Fitting a Helical Minibinder to an Acidic Surface of ArdA

This site on the bacterial antirestriction protein ArdA posed a problem of charge and shape. Aspartates and glutamates surrounded a patch of nonpolar and aromatic side chains with accessible strand backbone. Carboxylates and backbone groups are well solvated, so a binder that covers them must make up for the water it displaces.

Target sequence: IDEYTPIEEINRLCGLAEELEGTPVGEVASEIQHAFFNSFEEMVEHVDDIIYYPDCNDMSDVAYYLIVEAGDLGEVPEHLKTYIDFDACGRDLEIGGNYLVTSRGVFELM

Starting minibinder, 76 residues: PSSPERRRRRIESLRERILISIEAYRQSKDPEDKTAYRRRAYRLFHKAFYNLAPYLTDEDRRDFQRLQRDFERLVQ

Co-folded model of the target and the binder:
């Protein structure tokens, strides 16, 4: 069991918070905290569980990426891709998962 | 620890989480569990290649790429 002094814990959290500076998570930190966490400290402690989708502006983009590029449905034959309703897939992901659409892109809490 | 040291630890932790997810995929017998572990592994690979990319050495990048290719052969 790790035992931190209050000063050591403050230094650890400050260091993690400094690493967020200038990053997409840091730029929308208040939104992420309010969407997923009960405190700033909790958010910083779980930053490694946050997935950032830089090339995605909405949930349809995330669905496309996960299905076509990241293999959520396995390998999809090219001729079938045009039949996939990515808007509907995106809505399902948003309902069933922990996603936050922001001006900087989409974030997911794993 | 300094910012570079914390980043190093995060990269090493990410690799460990990937390996754990791949092993869980291999050992699971329930199709729903296997699907969940496959999806988790892919999200961790995304984090490596798109969230932590500026902090990866060439060796790190090649290592993650090798793990990803090995996993893709396993799941096909």
């Amino acid at each position: 069991i790790d035992e931190y002094t209050p000063i050591e814990e403050i230094n650890r959290l400050c260091g993690l918070a400094e690493e967020l500076e200038g990053t997409p998570v840091g730029e929308v930190a208040s939104e992420i905290q309010h969407a997923f966490f009960n405190s700033f400290e909790e958010m910083v402690e779980h930053v490694d569980d946050i997935i950032y989708y830089p090339d995605c502006n909405d949930m349809s983009d995330v669905a496309y990426y996960l299905i076509v590029e990241a293999g959520d449905l396995g390998e999809v034959p090219e001729h079938l891709k045009t039949y996939i309703d990515f808007d509907a897939c995106g809505r399902d992901l948003e309902i069933g998962g922990n996603y936050l659409v922001t001006s900087r892109g989409v974030f997911e809490l794993m | 620890p300094s910012s570079p040291e914390r980043r190093r630890r995060r990269i090493e932790s990410l690799r460990e989480r990937i390996l754990i997810s791949i092993e869980a995929y291999r050992q699971s017998k329930d199709p729903e569990d296997k699907t969940a572990y496959r999806r988790r592994a892919y999200r961790l690979f995304h984090k490596a290649f798109y969230n932590l990319a500026p902090y990866l050495t060439d060796e790190d990048r090649r290592d993650f790429q090798r793990l990803q290719r090995d996993f893709e052969r396993l799941v096909q």

In the starting design, R6, R10 and R17 of binder helix 1 formed salt bridges among target E19, D48 and D49. Helix 2 set R38, R39 and R43 against target D72, and H46, K47 and N51 along the target strand from I50 to Y53.

All structures and changes in binding described here came from computation, not from measurement. Each mutant was made from the baseline, the best design up to that point, and compared with it. Residues belong to the binder unless marked as the target's.

1. R39->Y/R40->K/Y50->K greatly reduced predicted binding. In helix 2, Y39 rested against target D72 and L73 but lacked the arginine's salt bridge and backbone hydrogen bond to target D72. K40 let go of target M110, while position 50 still only grazed target Y65. R10 also lost its salt bridge to target E19. No one replacement could be blamed, and the starting design remained the baseline.

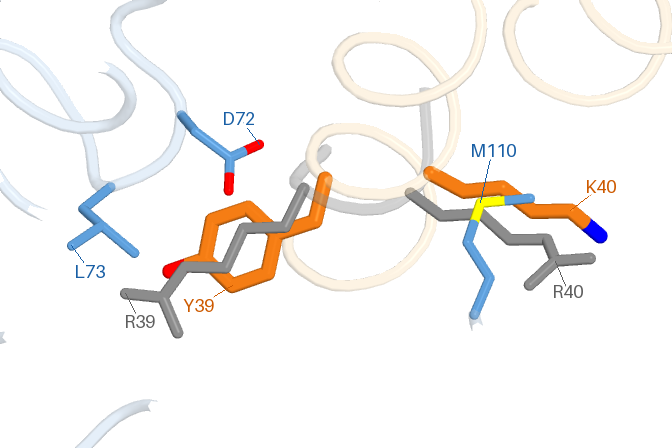
R39->Y/R40->K beside target D72, L73 and M110, with old side chains in gray, new ones in orange and target residues in blue. These views use one predicted model apiece and draw its polar contacts as dashes; only those that persist from model to model count as bonds in the text.

2. R7->H/R39->Q/N51->M was predicted to be severely damaging. The mutant could not be placed reliably on ArdA, so its contacts were unknown. In the baseline, R39 had paired with target D72, and N51 had hydrogen-bonded to the backbone of target Y52. Glutamine lacks the charge and methionine the amide, so either loss may have mattered.

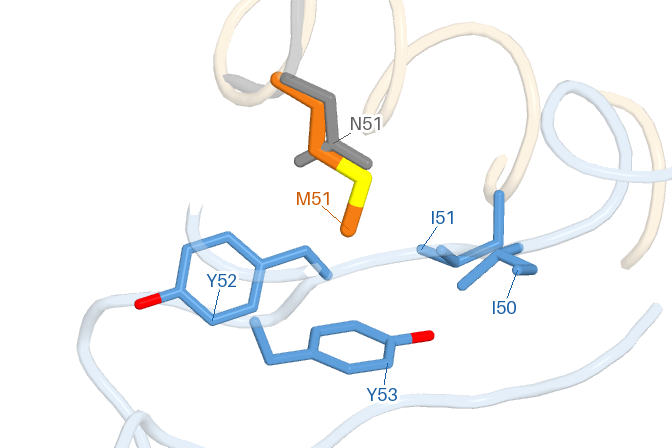
N51->M, overlaid on the baseline pose, near target I50, I51, Y52 and Y53.

3. S3->Y/R38->K was inferior by the score. Y3, early in helix 1, packed against target E19, which serine had only brushed. In helix 2, K38 lost the hydrogen bond to the backbone of target D72. The shorter reach of lysine may have cost more than the ring supplied.

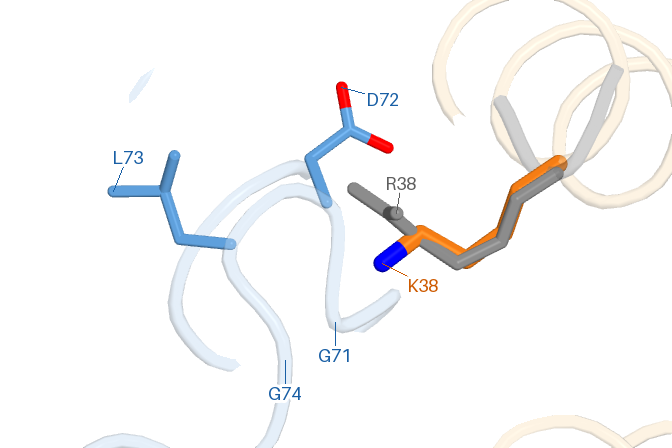
R38->K beside the target loop from G71 to G74.

4. R6->A/R17->K/R38->E was expected to hurt binding badly. No dependable model of the complex emerged. Alanine could not reproduce the salt bridge from R6 to target E19, and lysine offered fewer hydrogen-bond donors where R17 had met target D48 and D49. Glutamate at position 38 would probably have been repelled by target D72.

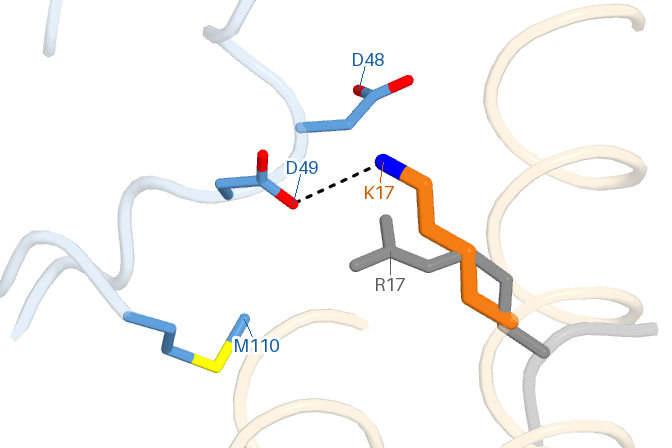
R17->K with target D48, D49 and M110.

5. With K47->L/Y50->T, predicted binding was sharply reduced. L47 preserved the packing of helix 2 against target D48 and I51, but its hydrocarbon side chain could not hydrogen-bond to the backbone of target I50. T50 lost a faint contact with target Y65, and R43 lost its salt bridge to target D72. The result suggested, without isolating the cause, that packing alone was insufficient at position 47.

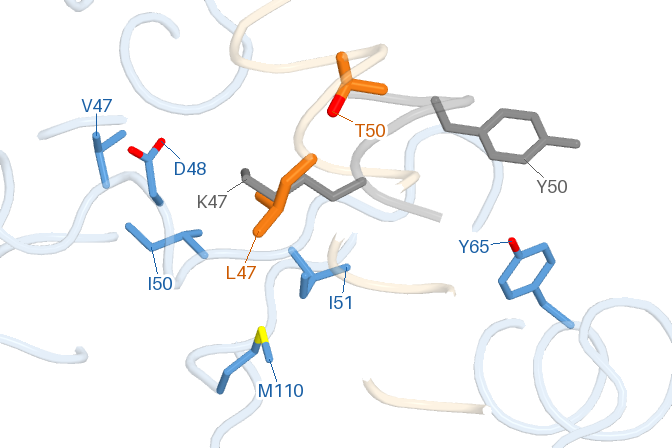
K47->L/Y50->T with target D48, I50, I51 and Y65.

6. S13->R/R39->K improved predicted binding. Serine had made no lasting contact, whereas R13 reached from helix 1 to form a salt bridge with target D48. K39 kept a positive charge against target D72, although the salt bridge and backbone hydrogen bond there disappeared. The new ion pair plausibly outweighed these losses, and both replacements entered the baseline.

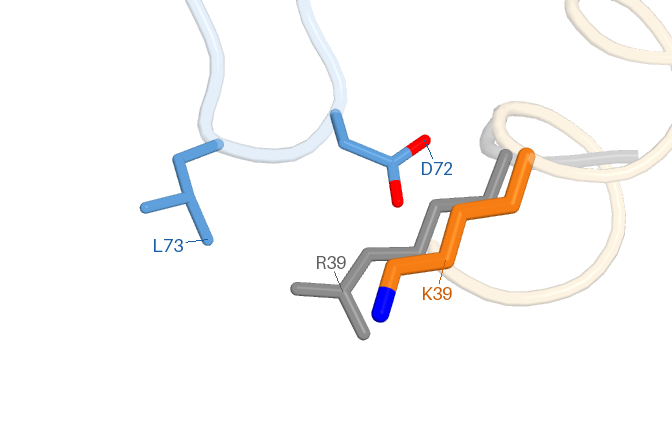
R39->K beside target D72 and L73.

7. S3->P/K47->H/E72->R was predicted to be advantageous. H47 stayed against target D48 and I51 and exchanged the hydrogen bond to target I50 for one to target D48, something leucine could not have done. In helix 3, R72 replaced a negative charge and bonded to the backbone of target E69. P3 remained marginal, but nearby R7 gained a salt bridge to target E19. Any of these changes might have helped, and all three replacements were carried forward.

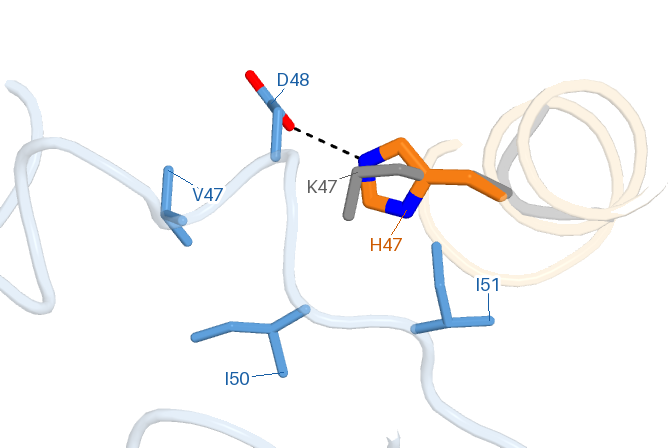
K47->H among target V47, D48, I50 and I51.

8. R7->N/K39->F/H46->Y/N51->L was far inferior by the score. Its binding mode was uncertain. H46 had nestled among target I51, Y53 and Y65, hydrogen-bonding to the last and to the backbone of target Y52, and tyrosine may have been too long for that space. The mutant also gave up the amide of N51 and the positive charges beside target E19 and D72.

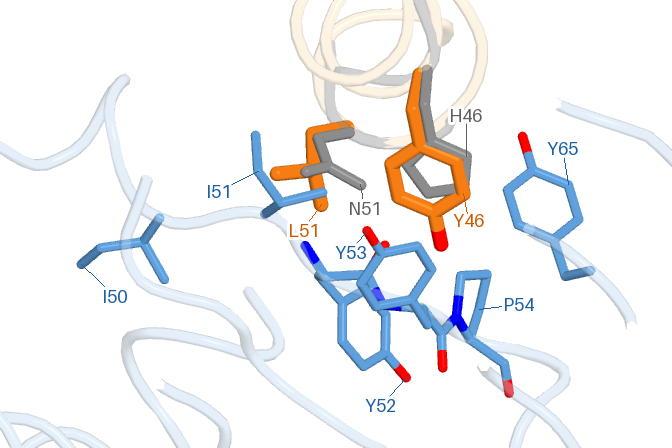
H46->Y/N51->L, overlaid on the baseline pose, with target I51, Y52, Y53 and Y65.

9. Q68->Y was expected to help binding. Glutamine at this helix 3 position had no stable partner on ArdA, and tyrosine only skimmed target E69, while R72 lost its hydrogen bond to that residue. The contacts did not explain the gain. Y68 joined the baseline.

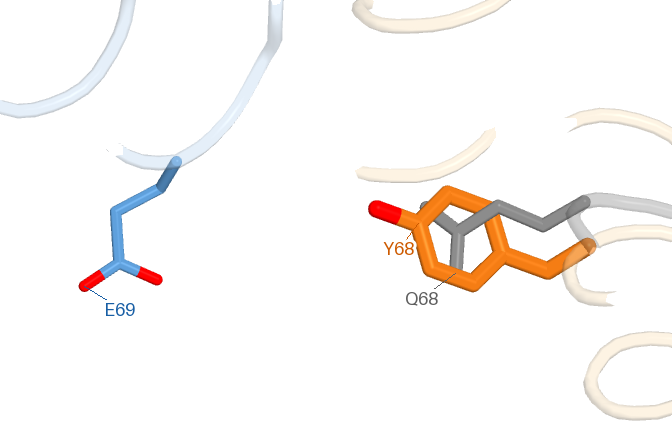
Q68->Y near target E69.

10. R6->N/R17->Y/R43->N/H46->W reduced predicted binding severely. No trustworthy pose was found. R43 had bridged target D72 and E108, hydrogen-bonded to target Y99 and lain against target L66 and M110, a span that short, neutral asparagine was unlikely to cover. Helix 1 also lost two salt-bridging arginines, and tryptophan may have crowded the space that held H46.

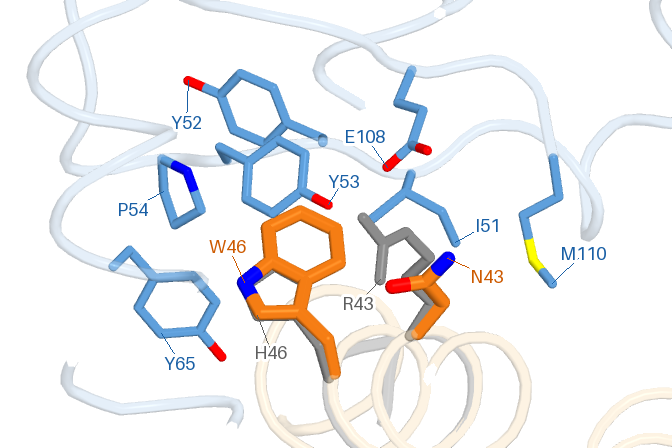
R43->N/H46->W, overlaid on the baseline pose, with target I51, Y53, Y65, E108 and M110.

11. K39->N/N51->L/R72->K was predicted to be highly damaging. The complex was too uncertain for new contacts to be read. R72 had been making only slight contact with target E69, and lysine conserved its charge. Likelier causes were the loss of K39 beside target D72 and of the hydrogen bond from N51 to the backbone of target Y52.

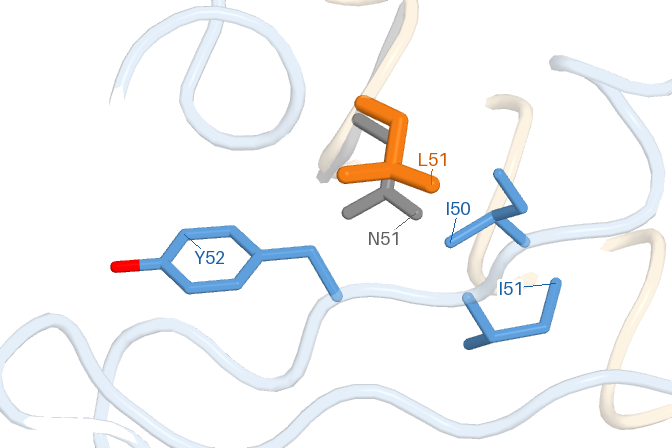
N51->L, overlaid on the baseline pose, beside target I50, I51 and Y52.

12. F49->L/P54->D/D63->E/Q65->E was superior by the score. None of these positions in helices 2 and 3 held a contact with ArdA before or after, so the interface offered no direct explanation. Removing a proline may have suited helix 2, but that replacement was not tested alone. All four passed into the baseline.

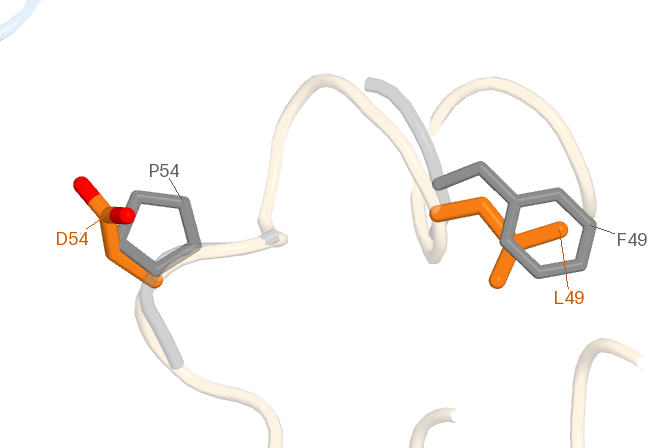
F49->L/P54->D, with no target residue near enough to be drawn.

13. For P3->Y/N51->M, predicted binding was greatly reduced. M51 left target Y52, forfeiting the backbone hydrogen bond, and settled against target P24 and V25. Y3 leaned on target E18, while R6 lost its hold on target G15 and R10 traded its salt bridge with target E19 for a backbone hydrogen bond. The new contacts apparently did not repay the lost polar ones.

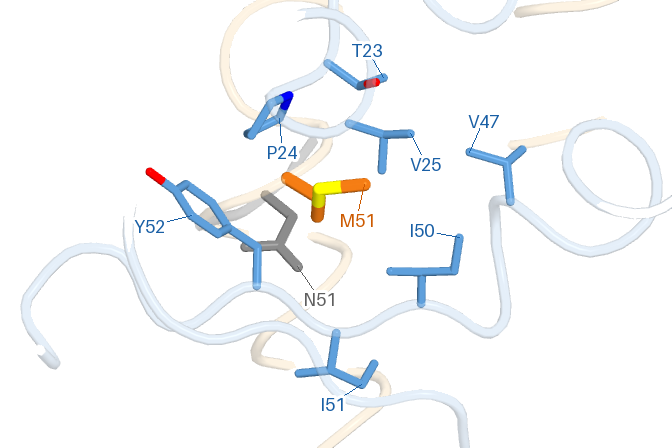
N51->M with target P24, V25, I51 and Y52.

14. R9->A/T35->L/R40->Q/Y55->D was expected to hurt binding. Q40 kept only a trace of the packing against target M110, and L35 scarcely reached target G71 and D72. Neither A9 nor D55 engaged ArdA. Elsewhere, R6 lost bonds to target G15 and E18, and R38 to target D72. Removing two arginines and adding an aspartate may also have weakened attraction to the acidic surface.

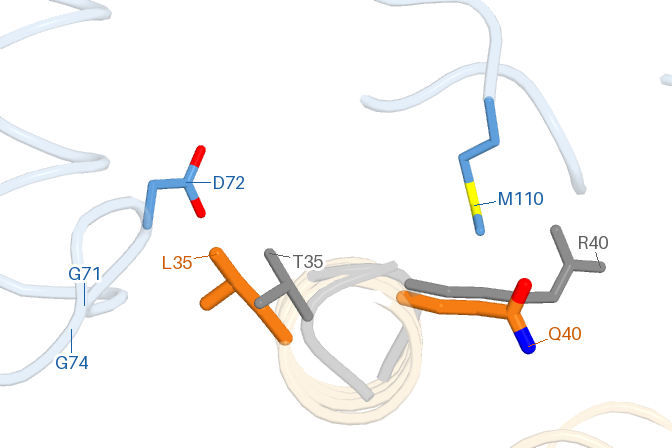
R40->Q/T35->L with target G71, D72, G74 and M110.

15. R6->A/R17->Q/R40->E/Y55->F was much inferior by the score. The mutant found no convincing position on ArdA. Helix 1 had been stripped of the side chains that paired with target E18, E19 and D49, and the residue that had rested on target M110 was now acidic. Poorer charge complementarity was a reasonable inference.

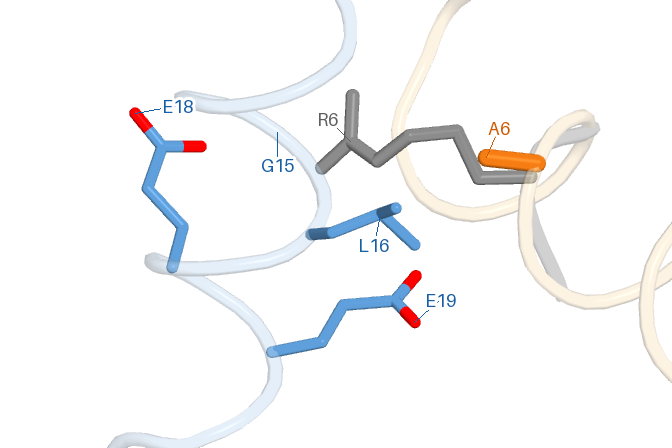
R6->A, overlaid on the baseline pose, near target G15, L16, E18 and E19.

16. R38->S/R43->K/L44->Y/Y50->N, all in helix 2, was predicted to be very damaging. The binding mode was again unresolved. Serine was probably too short to reach the backbone of target G71 and D72 as R38 had. K43 retained the charge but not the broad guanidinium group of the residue that had linked target D72 and E108, and Y44 may have crowded target M110.

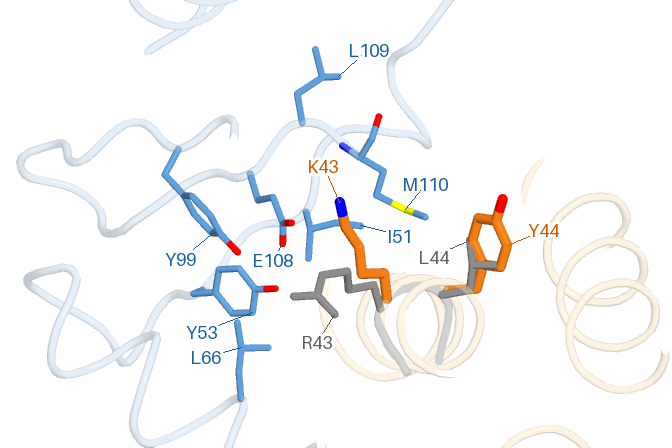
R43->K/L44->Y, overlaid on the baseline pose, with target L66, Y99, E108 and M110.

17. K39->Y strongly reduced predicted binding. Tyrosine lay against target D72 as lysine had, but distant contacts shifted. N51 gained contact with target P24, and Y55 with target E21 and G22, while R6 left target G15 and R10 lost its salt bridge to target E19. A rigid, neutral ring in place of a flexible cation may have displaced the whole binder, a reading consistent with the similar helix 1 losses in mutant 1.

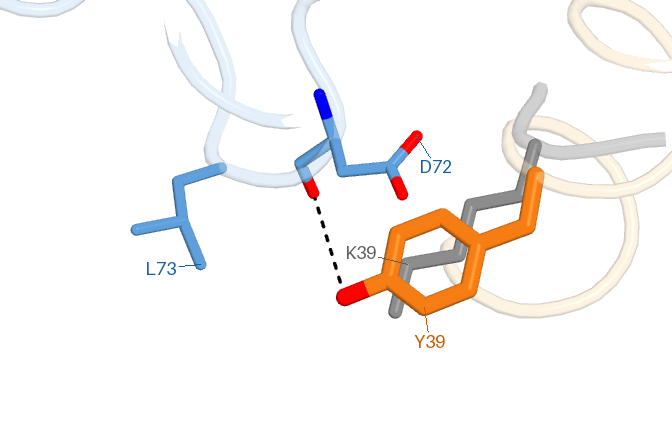
K39->Y beside target D72 and L73.

The best design was mutant 12, which carried S3->P/S13->R/R39->K/K47->H/F49->L/P54->D/D63->E/Q65->E/Q68->Y/E72->R. Its predicted binding was greatly improved over the start, and its interface was modelled with confidence. In that model, R72 bonded to the backbone of target E69 and paired with target E75, whereas the earlier salt bridges from R7 and R13 were not evident.

Final sequence: PSPPERRRRRIERLRERILISIEAYRQSKDPEDKTAYRKRAYRLFHHALYNLADYLTDEDRREFERLYRDFRRLVQ

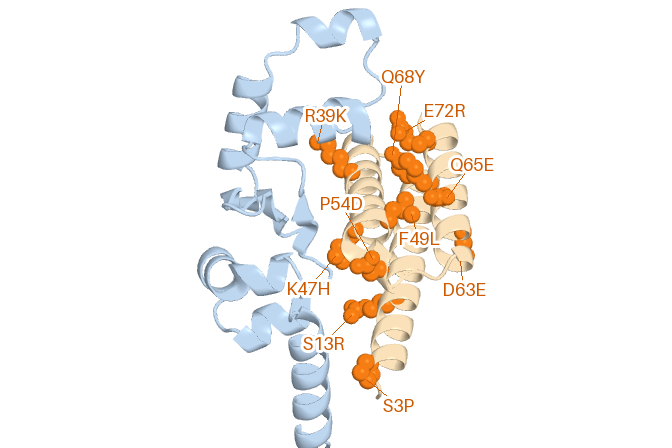
The final complex, with ArdA in pale blue, the binder in pale orange and side chains that differ from the start as orange spheres.

The predictions favored long, positively charged side chains around the acidic rim of the site. On helix 1, these were R6 at target E18 and E19, R10 at target E19 and D48, and R17 at target D49. On helix 2, they were R38 at the backbone of target G71 and D72, lysine or arginine at position 39, and R43 between target D72 and E108. R72 extended the pattern to helix 3.

Along the target strand, the predictions favored compact side chains that both packed and hydrogen-bonded, namely H46, H47 and N51. Further packing came from Y42 on target A70 and G71, and from R40 and L44 on target M110. The predictions disfavored mutants that removed interface cations, put nonpolar side chains at position 47 or 51, or enlarged the ring at position 46. Those cautions rested on combined replacements, and only tyrosine at position 39 was predicted to be damaging on its own.